# Editing a nanobody against a bacterial YCII-related domain-containing protein

The target was a bacterial YCII-related domain-containing protein.

Target sequence: MWYLVLSRPLVAREQMMGSLDDHLAWMRSQHDASNVLFSGPTADHSMGIYVIRATSREEAQTVADSDPFHSLGFRNYEMLDWEVHQVMGAGPFSSGEMAFRREMAGGAVT

Starting nanobody, numbered sequentially along the chain: EVQLVESGGGLVQAGGSLRLSCVASGITISNSRTAWYRQPPGNERDWVATIFNGKLKYADSVKGRFTVSRDNAKNTLYLQMNSLEPEDTATYYCWDGKEDIWGQGTLVTVSS

Predicted complex (target, then binder):
């Protein structure tokens, strides 16, 4: 299951800068361990966004809670359980998966 | 109703001590990330201290002087502030990360 993290500041950016290196090192380790697929800020820098690969929401929350920005109180996050159905450049979906998605899509197209 | 209520602020001379309390209702704070922040007059909010998973973390500016603690039976978060300095003058806020809620704040004024 994929878990979308929306991370928002609780303090001014200047206060987070002392922990930026710790956060970046943490993020690199999560990418290297294949726990995080994508990470980065929104263009206006109002949020940090990353996608966690985990077997449960509890496991994903443990990963997000270990982010130095969250554990030090500089940011808080919201987490969405995200069913990723379509990925650009991904291999083919199974015939059953495509039939299921057409049935459930009601008016939504990916 | 979910709320956090801070108390214990006031006027104190430099070198003095205060203990702030944050009483939670409508939530159980024993298993959430809870923290203290402060906003000096005319300035942005600063992080002060966090308690989460039995770990205590402090901003460098308050290490050795401030102690965060929690009384689970009273559902209350505390901030013991010792060796207060004029730079500690601020409105102090309690925060709960599970519900992402703030108290209304308690003012601490440290005079020289």
């Amino acid at each position: 299951m994929w878990y979308l993290v929306l991370s928002r500041p609780l303090v001014a950016r200047e206060q987070m800068m002392g922990s930026l290196d710790d956060h970046l090192a943490w993020m690199r380790s999560q990418h290297d361990a294949s726990n995080v697929l994508f990470s980065g800020p929104t263009a206006d820098h109002s949020m940090g966004i990353y996608v966690i690969r985990a077997t449960s929401r509890e496991e994903a929350q443990t990963v997000a809670d270990s982010d130095p920005f969250h554990s030090l109180g500089f940011r808080n996050y919201e987490m969405l359980d995200w069913e990723v159905h379509q990925v650009m450049g991904a291999g083919p979906f199974s015939s059953g998966e495509m039939a299921f998605r057409r049935e459930m899509a009601g008016g939504a197209v990916t | 109703e979910v709320q956090l209520v801070e108390s214990g602020g006031g006027l104190v001379q430099a070198g003095g001590s205060l203990r702030l309390s944050c009483v939670a209702s409508g939530i159980t704070i024993s298993n959430s990330r809870t923290a203290w922040y402060r906003q000096p007059p005319g300035n942005e909010r600063d992080w002060v201290a966090t308690i989460f998973n039995g770990k205590l973390k402090y901003a460098d500016s308050v290490k050795g002087r401030f102690t965060v603690s929690r009384d689970n039976a009273k559902n209350t978060l505390y901030l013991q502030m010792n060796s207060l300095e004029p730079e500690d003058t601020a409105t102090y806020y309690c925060w709960d990360g599970k519900e992402d809620i703030w108290g209304q704040g308690t003012l601490v004024t440290v005079s020289s």

Every structure and binding effect described here was predicted by computation rather than measured.

## R to K at position 33, W to F at position 95

In the starting binder, the first baseline, R33 in CDR1 formed a salt bridge with target D65, lay against target H70 and hydrogen-bonded to its backbone. W95 in CDR3 rested on target L10 and N76. With K33 and F95, the binder was predicted to bind more tightly, and this variant became the baseline.

K33 kept only the backbone bond, F95 kept both partners, and binder D100 gained a hydrogen bond to target N76. The smaller ring may have fitted better, though the edits were not separated.

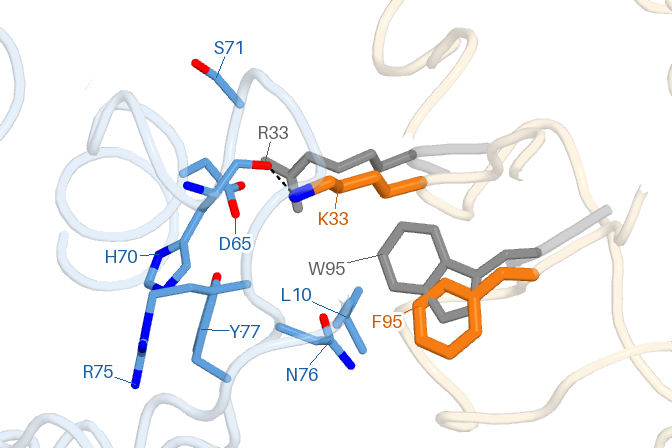
R to K at position 33 and W to F at position 95 near target L10, D65, H70 and N76, with old side chains gray, new ones orange and target residues blue. Throughout, dashed lines are the polar contacts of just the one model drawn; only those that persist from model to model count as bonds in the text.

## G to D at position 54, K to T at position 57, F to W at position 95

In CDR2, G54 had no steady contact, while K57 touched and hydrogen-bonded to target S71. Binder F95 lay on target L10 and N76. With these edits in place, the binder was predicted to underperform the baseline badly.

No reliable binding arrangement emerged, so contacts could not explain the loss.

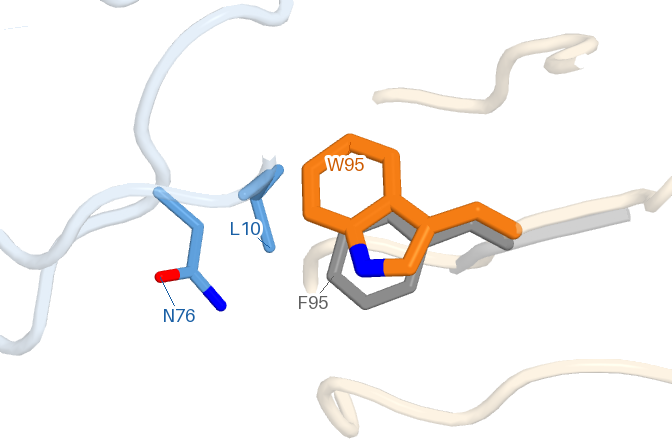
F to W at position 95 beside target L10 and N76.

## T to Q at position 50, K to S at position 57, G to T at position 97

T50 in CDR2 grazed target L72 and G73, K57 bonded to target S71, and the backbone of G97 in CDR3 hydrogen-bonded to target N76. Carrying these edits, the modelled complex appeared less stable than the baseline.

Q50 bonded to the target S71 backbone, T97 kept its bond and added packing, and binder R45 gained a backbone bond to target A12. S57, however, lost contact, which may have outweighed those additions.

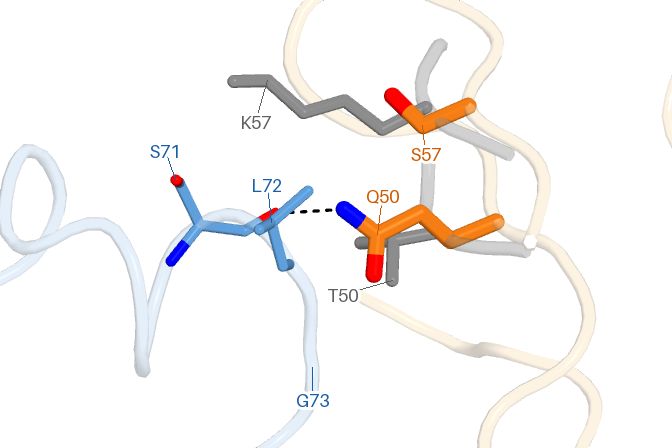
T to Q at position 50 and K to S at position 57 near target S71, L72 and G73.

## K to R at position 33, N to Q at position 53, K to Y at position 57

Binder K33 bonded to the target H70 backbone, N53 in CDR2 had no steady partner, and K57 engaged target S71. This variant was predicted to bind more tightly and became the baseline.

R33 recovered its original contacts and added a hydrogen bond to target N76. Y57 covered target S71 and L72, binder T50 now touched S71 and bonded to its backbone, and Q53 stayed free. Arginine's branched head can reach several partners, and an aromatic ring suits a leucine neighbour, so either could have contributed.

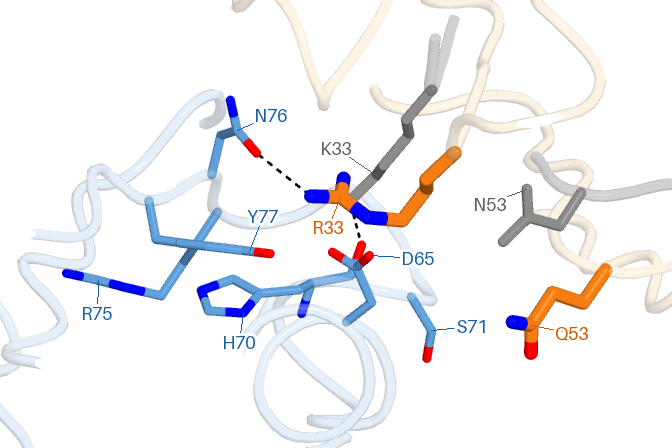
K to R at position 33 and N to Q at position 53, with target D65, H70 and N76.

## Y to K at position 57, F to W at position 95, K to S at position 98

Binder Y57 covered target S71 and L72, F95 met target L10 and N76, and K98 in CDR3 had no lasting contact. With these edits in place, the binder fell far below the baseline in predicted binding.

Its placement was uncertain, and the loss could not be assigned to any one edit.

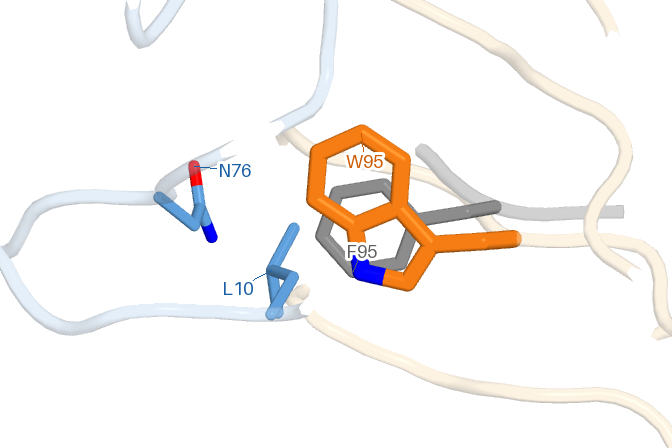
F to W at position 95 with target L10 and N76.

## F to W at position 95, D to L at position 100

Both CDR3 residues engaged target N76, F95 by packing and D100 through a hydrogen bond. Carrying the pair of edits, the computed complex appeared much less stable than the baseline.

No dependable structure resulted. Leucine's side chain cannot hydrogen-bond, which plausibly accounted for some of the loss.

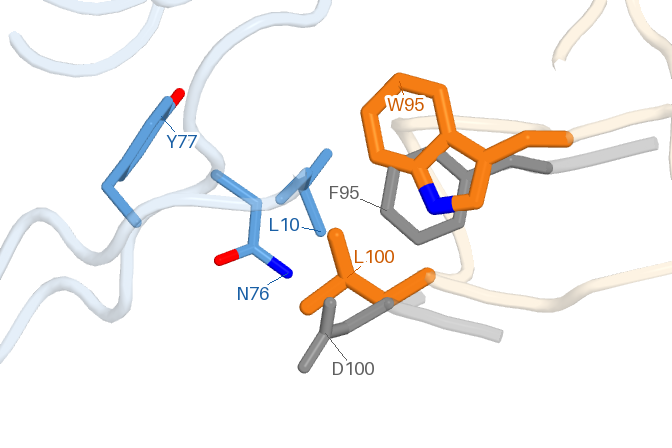
F to W at position 95 and D to L at position 100 near target L10, N76 and Y77.

## D to L at position 100

Here binder D100, the hydrogen-bond partner of target N76, was replaced alone. The variant was predicted to bind far more loosely than the baseline.

L100 still touched N76 but made no bond, and binder T50 stopped packing against target S71. Nonpolar contact was apparently a poor substitute for a polar bond at this asparagine.

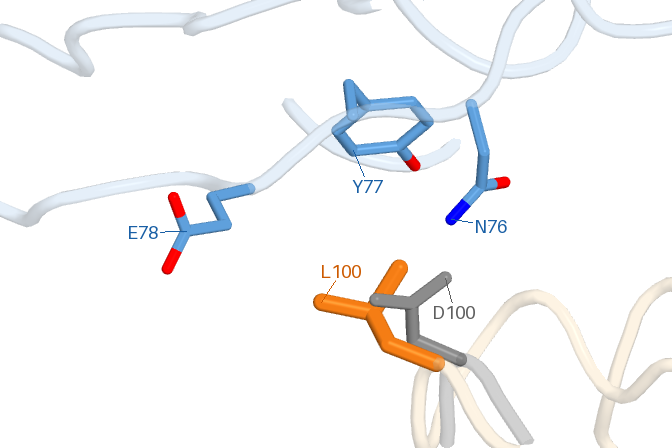
D to L at position 100 beside target N76, Y77 and E78.

## R to T at position 33, Y to Q at position 57

Binder R33 linked target D65, H70 and N76, while Y57 lay over target S71 and L72. With both replaced, the binder was computed to underperform the baseline by a wide margin.

It could not be placed with confidence. Short, neutral threonine could not have preserved the salt bridge, although losing the ring may also have mattered.

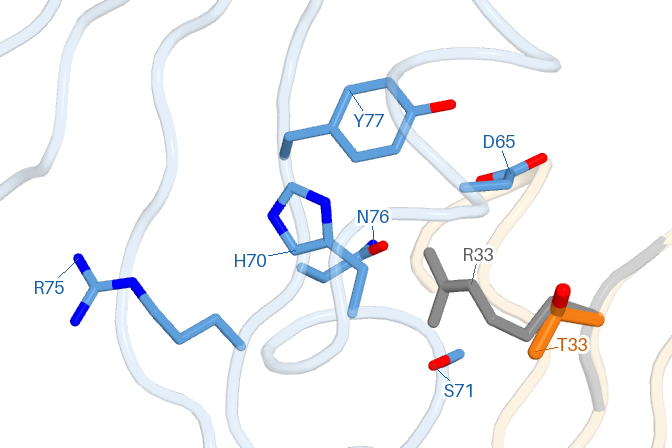
R to T at position 33, superimposed on the baseline pose, near target D65, H70 and N76.

## T to L at position 50, Y to F at position 57

Binder T50 hydrogen-bonded to the target S71 backbone, and Y57 touched target S71 and L72. Carrying these edits, the predicted complex appeared far less stable than the baseline.

The binding geometry was unresolved. Each edit removed a hydroxyl, but only threonine had been bonding to the target, making position 50 the likelier, though unproven, cause.

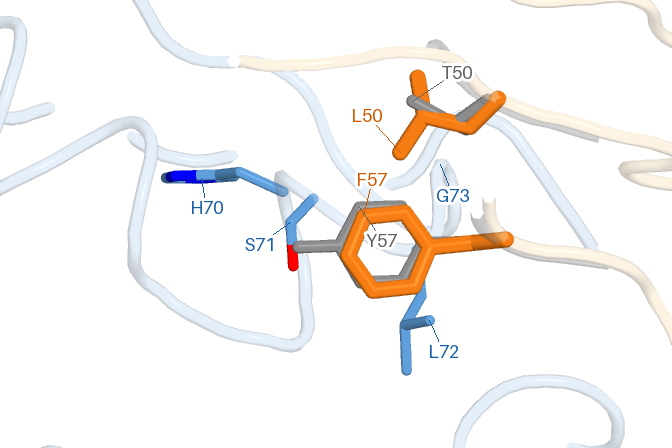
T to L at position 50 and Y to F at position 57, overlaid on the baseline pose, near target S71 and L72.

## F to L at position 52, Y to D at position 57, F to L at position 95

These binder rings all rested on the target: F52 in CDR2 on D65, Y57 on S71 and L72, and F95 on L10 and N76. Without them, the binder was expected to bind more loosely than the baseline.

L52 kept its partner, D57 retained only target L72, and L95 merely brushed its neighbours. The smaller side chains probably filled the interface less well.

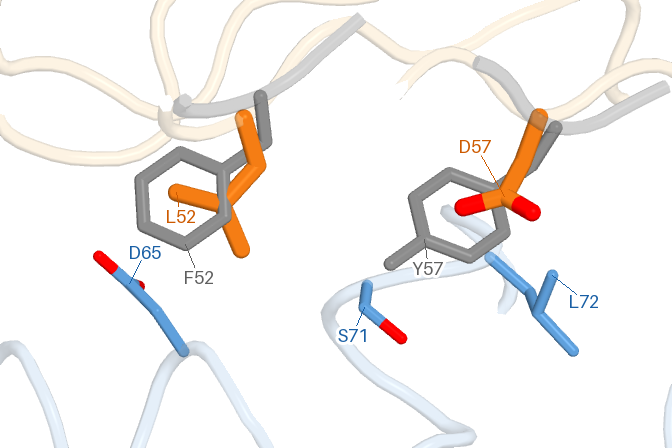
Y to D at position 57 and F to L at position 52 with target D65, S71 and L72.

## D to N at position 100

This edit turned binder D100, bonded to target N76, into a neutral amide of similar shape. With it in place, the binder roughly matched the baseline in predicted binding, and D100 was retained.

N100 preserved the hydrogen bond. Set beside the leucine result, this suggested that the bond mattered more than the charge.

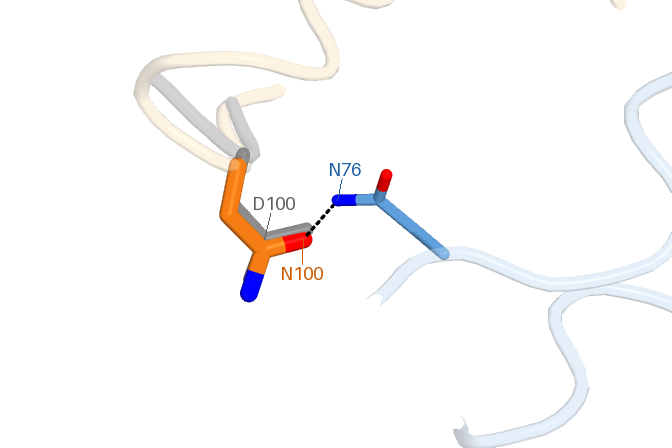
D to N at position 100 beside target N76.

## F to W at position 95

Binder F95, lying against target L10 and N76, was enlarged without any other edit. Carrying tryptophan, the modelled complex appeared less stable than the baseline.

W95 kept both partners, but binder T50 and Y57 lost their hold on target S71. The bulkier ring may have shifted the binder enough to disturb CDR2.

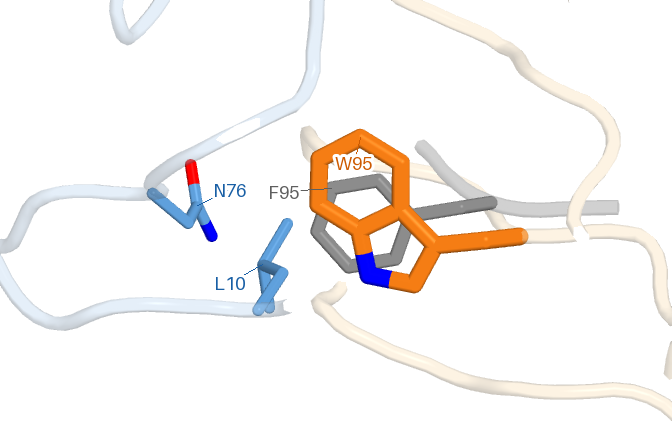
F to W at position 95 near target L10 and N76.

## R to K at position 33, Y to T at position 57

Binder R33 engaged target D65, H70 and N76, and Y57 covered target S71 and L72. The edited binder was predicted to bind much more loosely than the baseline.

No trustworthy arrangement was found. Lysine had earlier served at position 33, though without the salt bridge, so weakening both positions together may have been the problem.

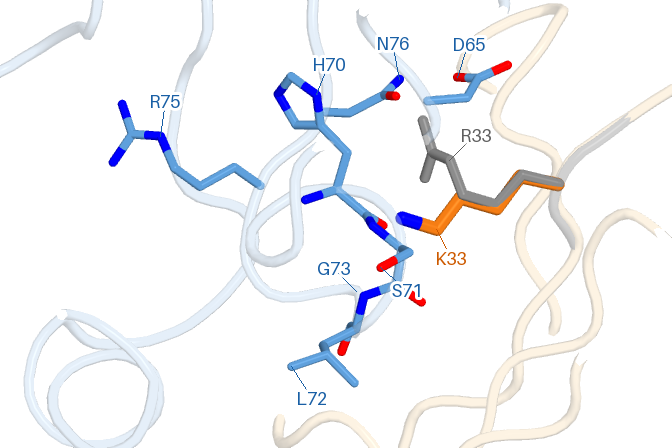
R to K at position 33, laid onto the baseline pose, with target D65, H70 and N76.

## T to W at position 50, Y to D at position 57, G to N at position 97

Binder T50 and Y57 shared target S71, and the G97 backbone bonded to target N76. With these edits in place, the binder was predicted to fall far short of the baseline.

Its position remained undefined. Crowding by tryptophan in a space that had held threonine was one possible cause.

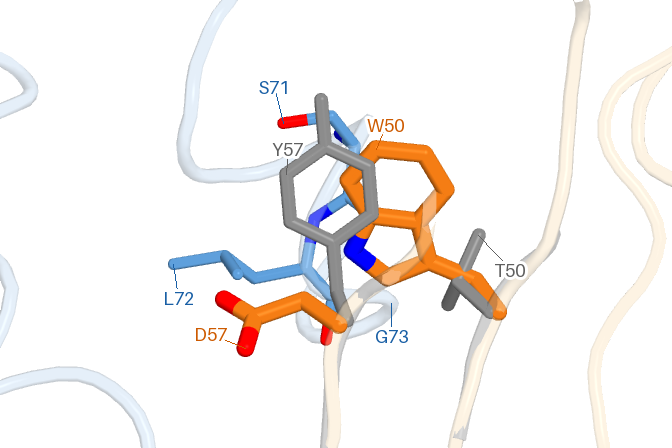
T to W at position 50 and Y to D at position 57, superimposed on the baseline pose, near target S71, L72 and G73.

## G to D at position 54, F to W at position 95, G to S at position 97

Binder G54 had no steady partner, F95 met target L10 and N76, and G97 bonded to that same asparagine. Carrying these edits, the computed complex appeared less stable than the baseline.

D54 stayed free and W95 kept its packing, but binder S97 and R33 made no bonds to target N76. Binder T50 also released target S71, as it had with W95 alone. The thinner hydrogen-bond network probably contributed.

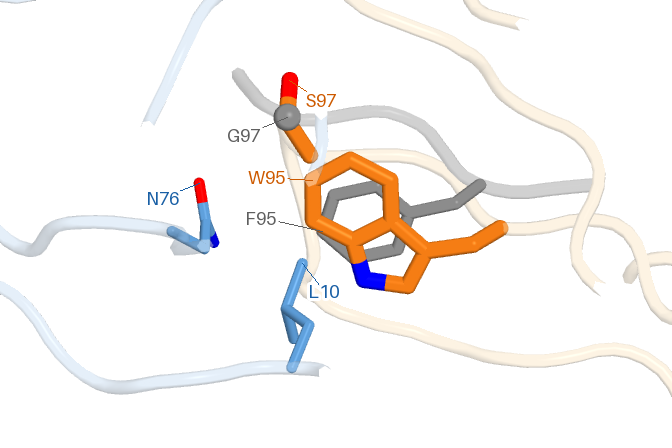
F to W at position 95 and G to S at position 97 beside target L10 and N76.

## F to S at position 52, Y to G at position 57, F to L at position 95

These edits removed the binder rings that covered target D65, S71, L72, L10 and N76. The variant was predicted to bind far more loosely than the baseline.

No reliable contacts could be read. Serine and glycine offered even less surface than the earlier leucine and aspartate, which may explain the steeper decline.

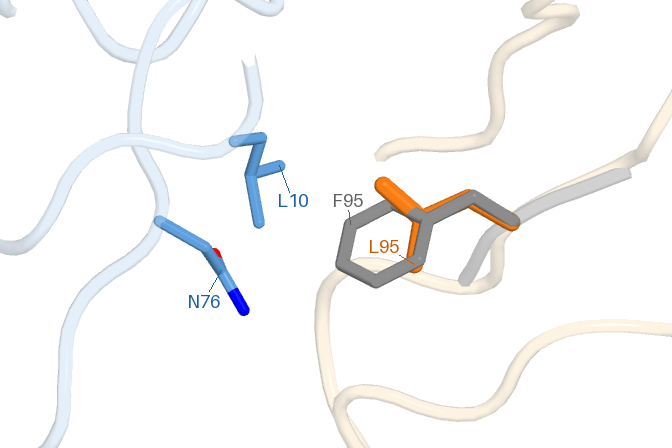
F to L at position 95, overlaid on the baseline pose, with target L10 and N76.

## K to H at position 98

Binder K98 in CDR3 had no steady contact with the target. With histidine in its place, the binder was predicted to outperform the baseline, and the edit was kept.

H98 settled against target Q61 and D65 and hydrogen-bonded to the latter. Along the same target helix, binder R33 added packing on D65, F52 reached T62, and Q53 hydrogen-bonded to T62. In the binder framework, D46 stopped packing against target Q15, and W47 lost its bonds to target Q15 and L72. The compact, polar ring seemed to draw the binder toward the D65 helix, at some cost elsewhere.

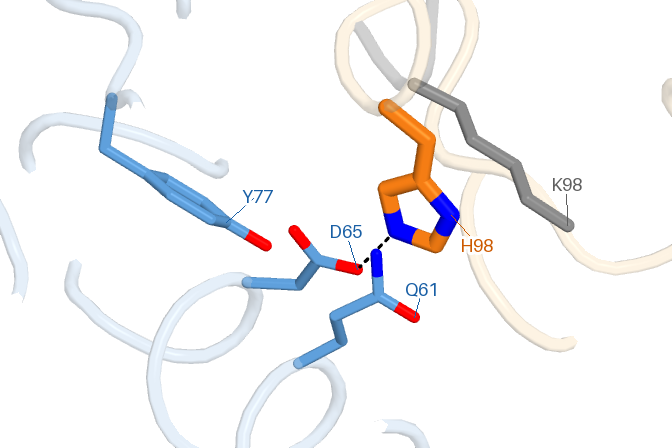
K to H at position 98 near target Q61, D65 and Y77.

## The resulting design

The H98 variant was the best overall, with far stronger predicted binding than the start. It carried N to Q at position 53, K to Y at position 57, W to F at position 95 and K to H at position 98, and its interface was modelled with confidence.

Final sequence: EVQLVESGGGLVQAGGSLRLSCVASGITISNSRTAWYRQPPGNERDWVATIFQGKLYYADSVKGRFTVSRDNAKNTLYLQMNSLEPEDTATYYCFDGHEDIWGQGTLVTVSS

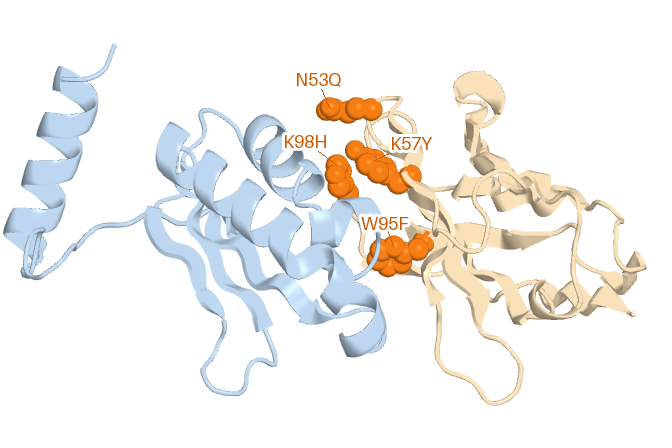
The whole final complex, with the target pale blue, the binder pale orange and side chains that differ from the start as orange spheres.

## What the target wanted from a binder

The predictions favored polar partners around target D65 and N76. Binder R33 spanned both, histidine surpassed lysine at position 98, and position 100 needed a hydrogen-bonding side chain, either aspartate or asparagine.

For packing, they favored phenylalanine over tryptophan at binder position 95. Aromatic residues at 52 and 57, threonine at 50 and glycine at 97 also appeared preferable, though these were changed only in combinations. Binder framework residues Y37 and W47 supplied further packing on target L10, V11 and L72 to F74, but were never varied.

The clearest things to avoid, by these predictions, were leucine at binder position 100 and extra bulk at 95. Combinations that enlarged position 50, stripped several rings, or replaced R33 and Y57 together also lowered predicted binding.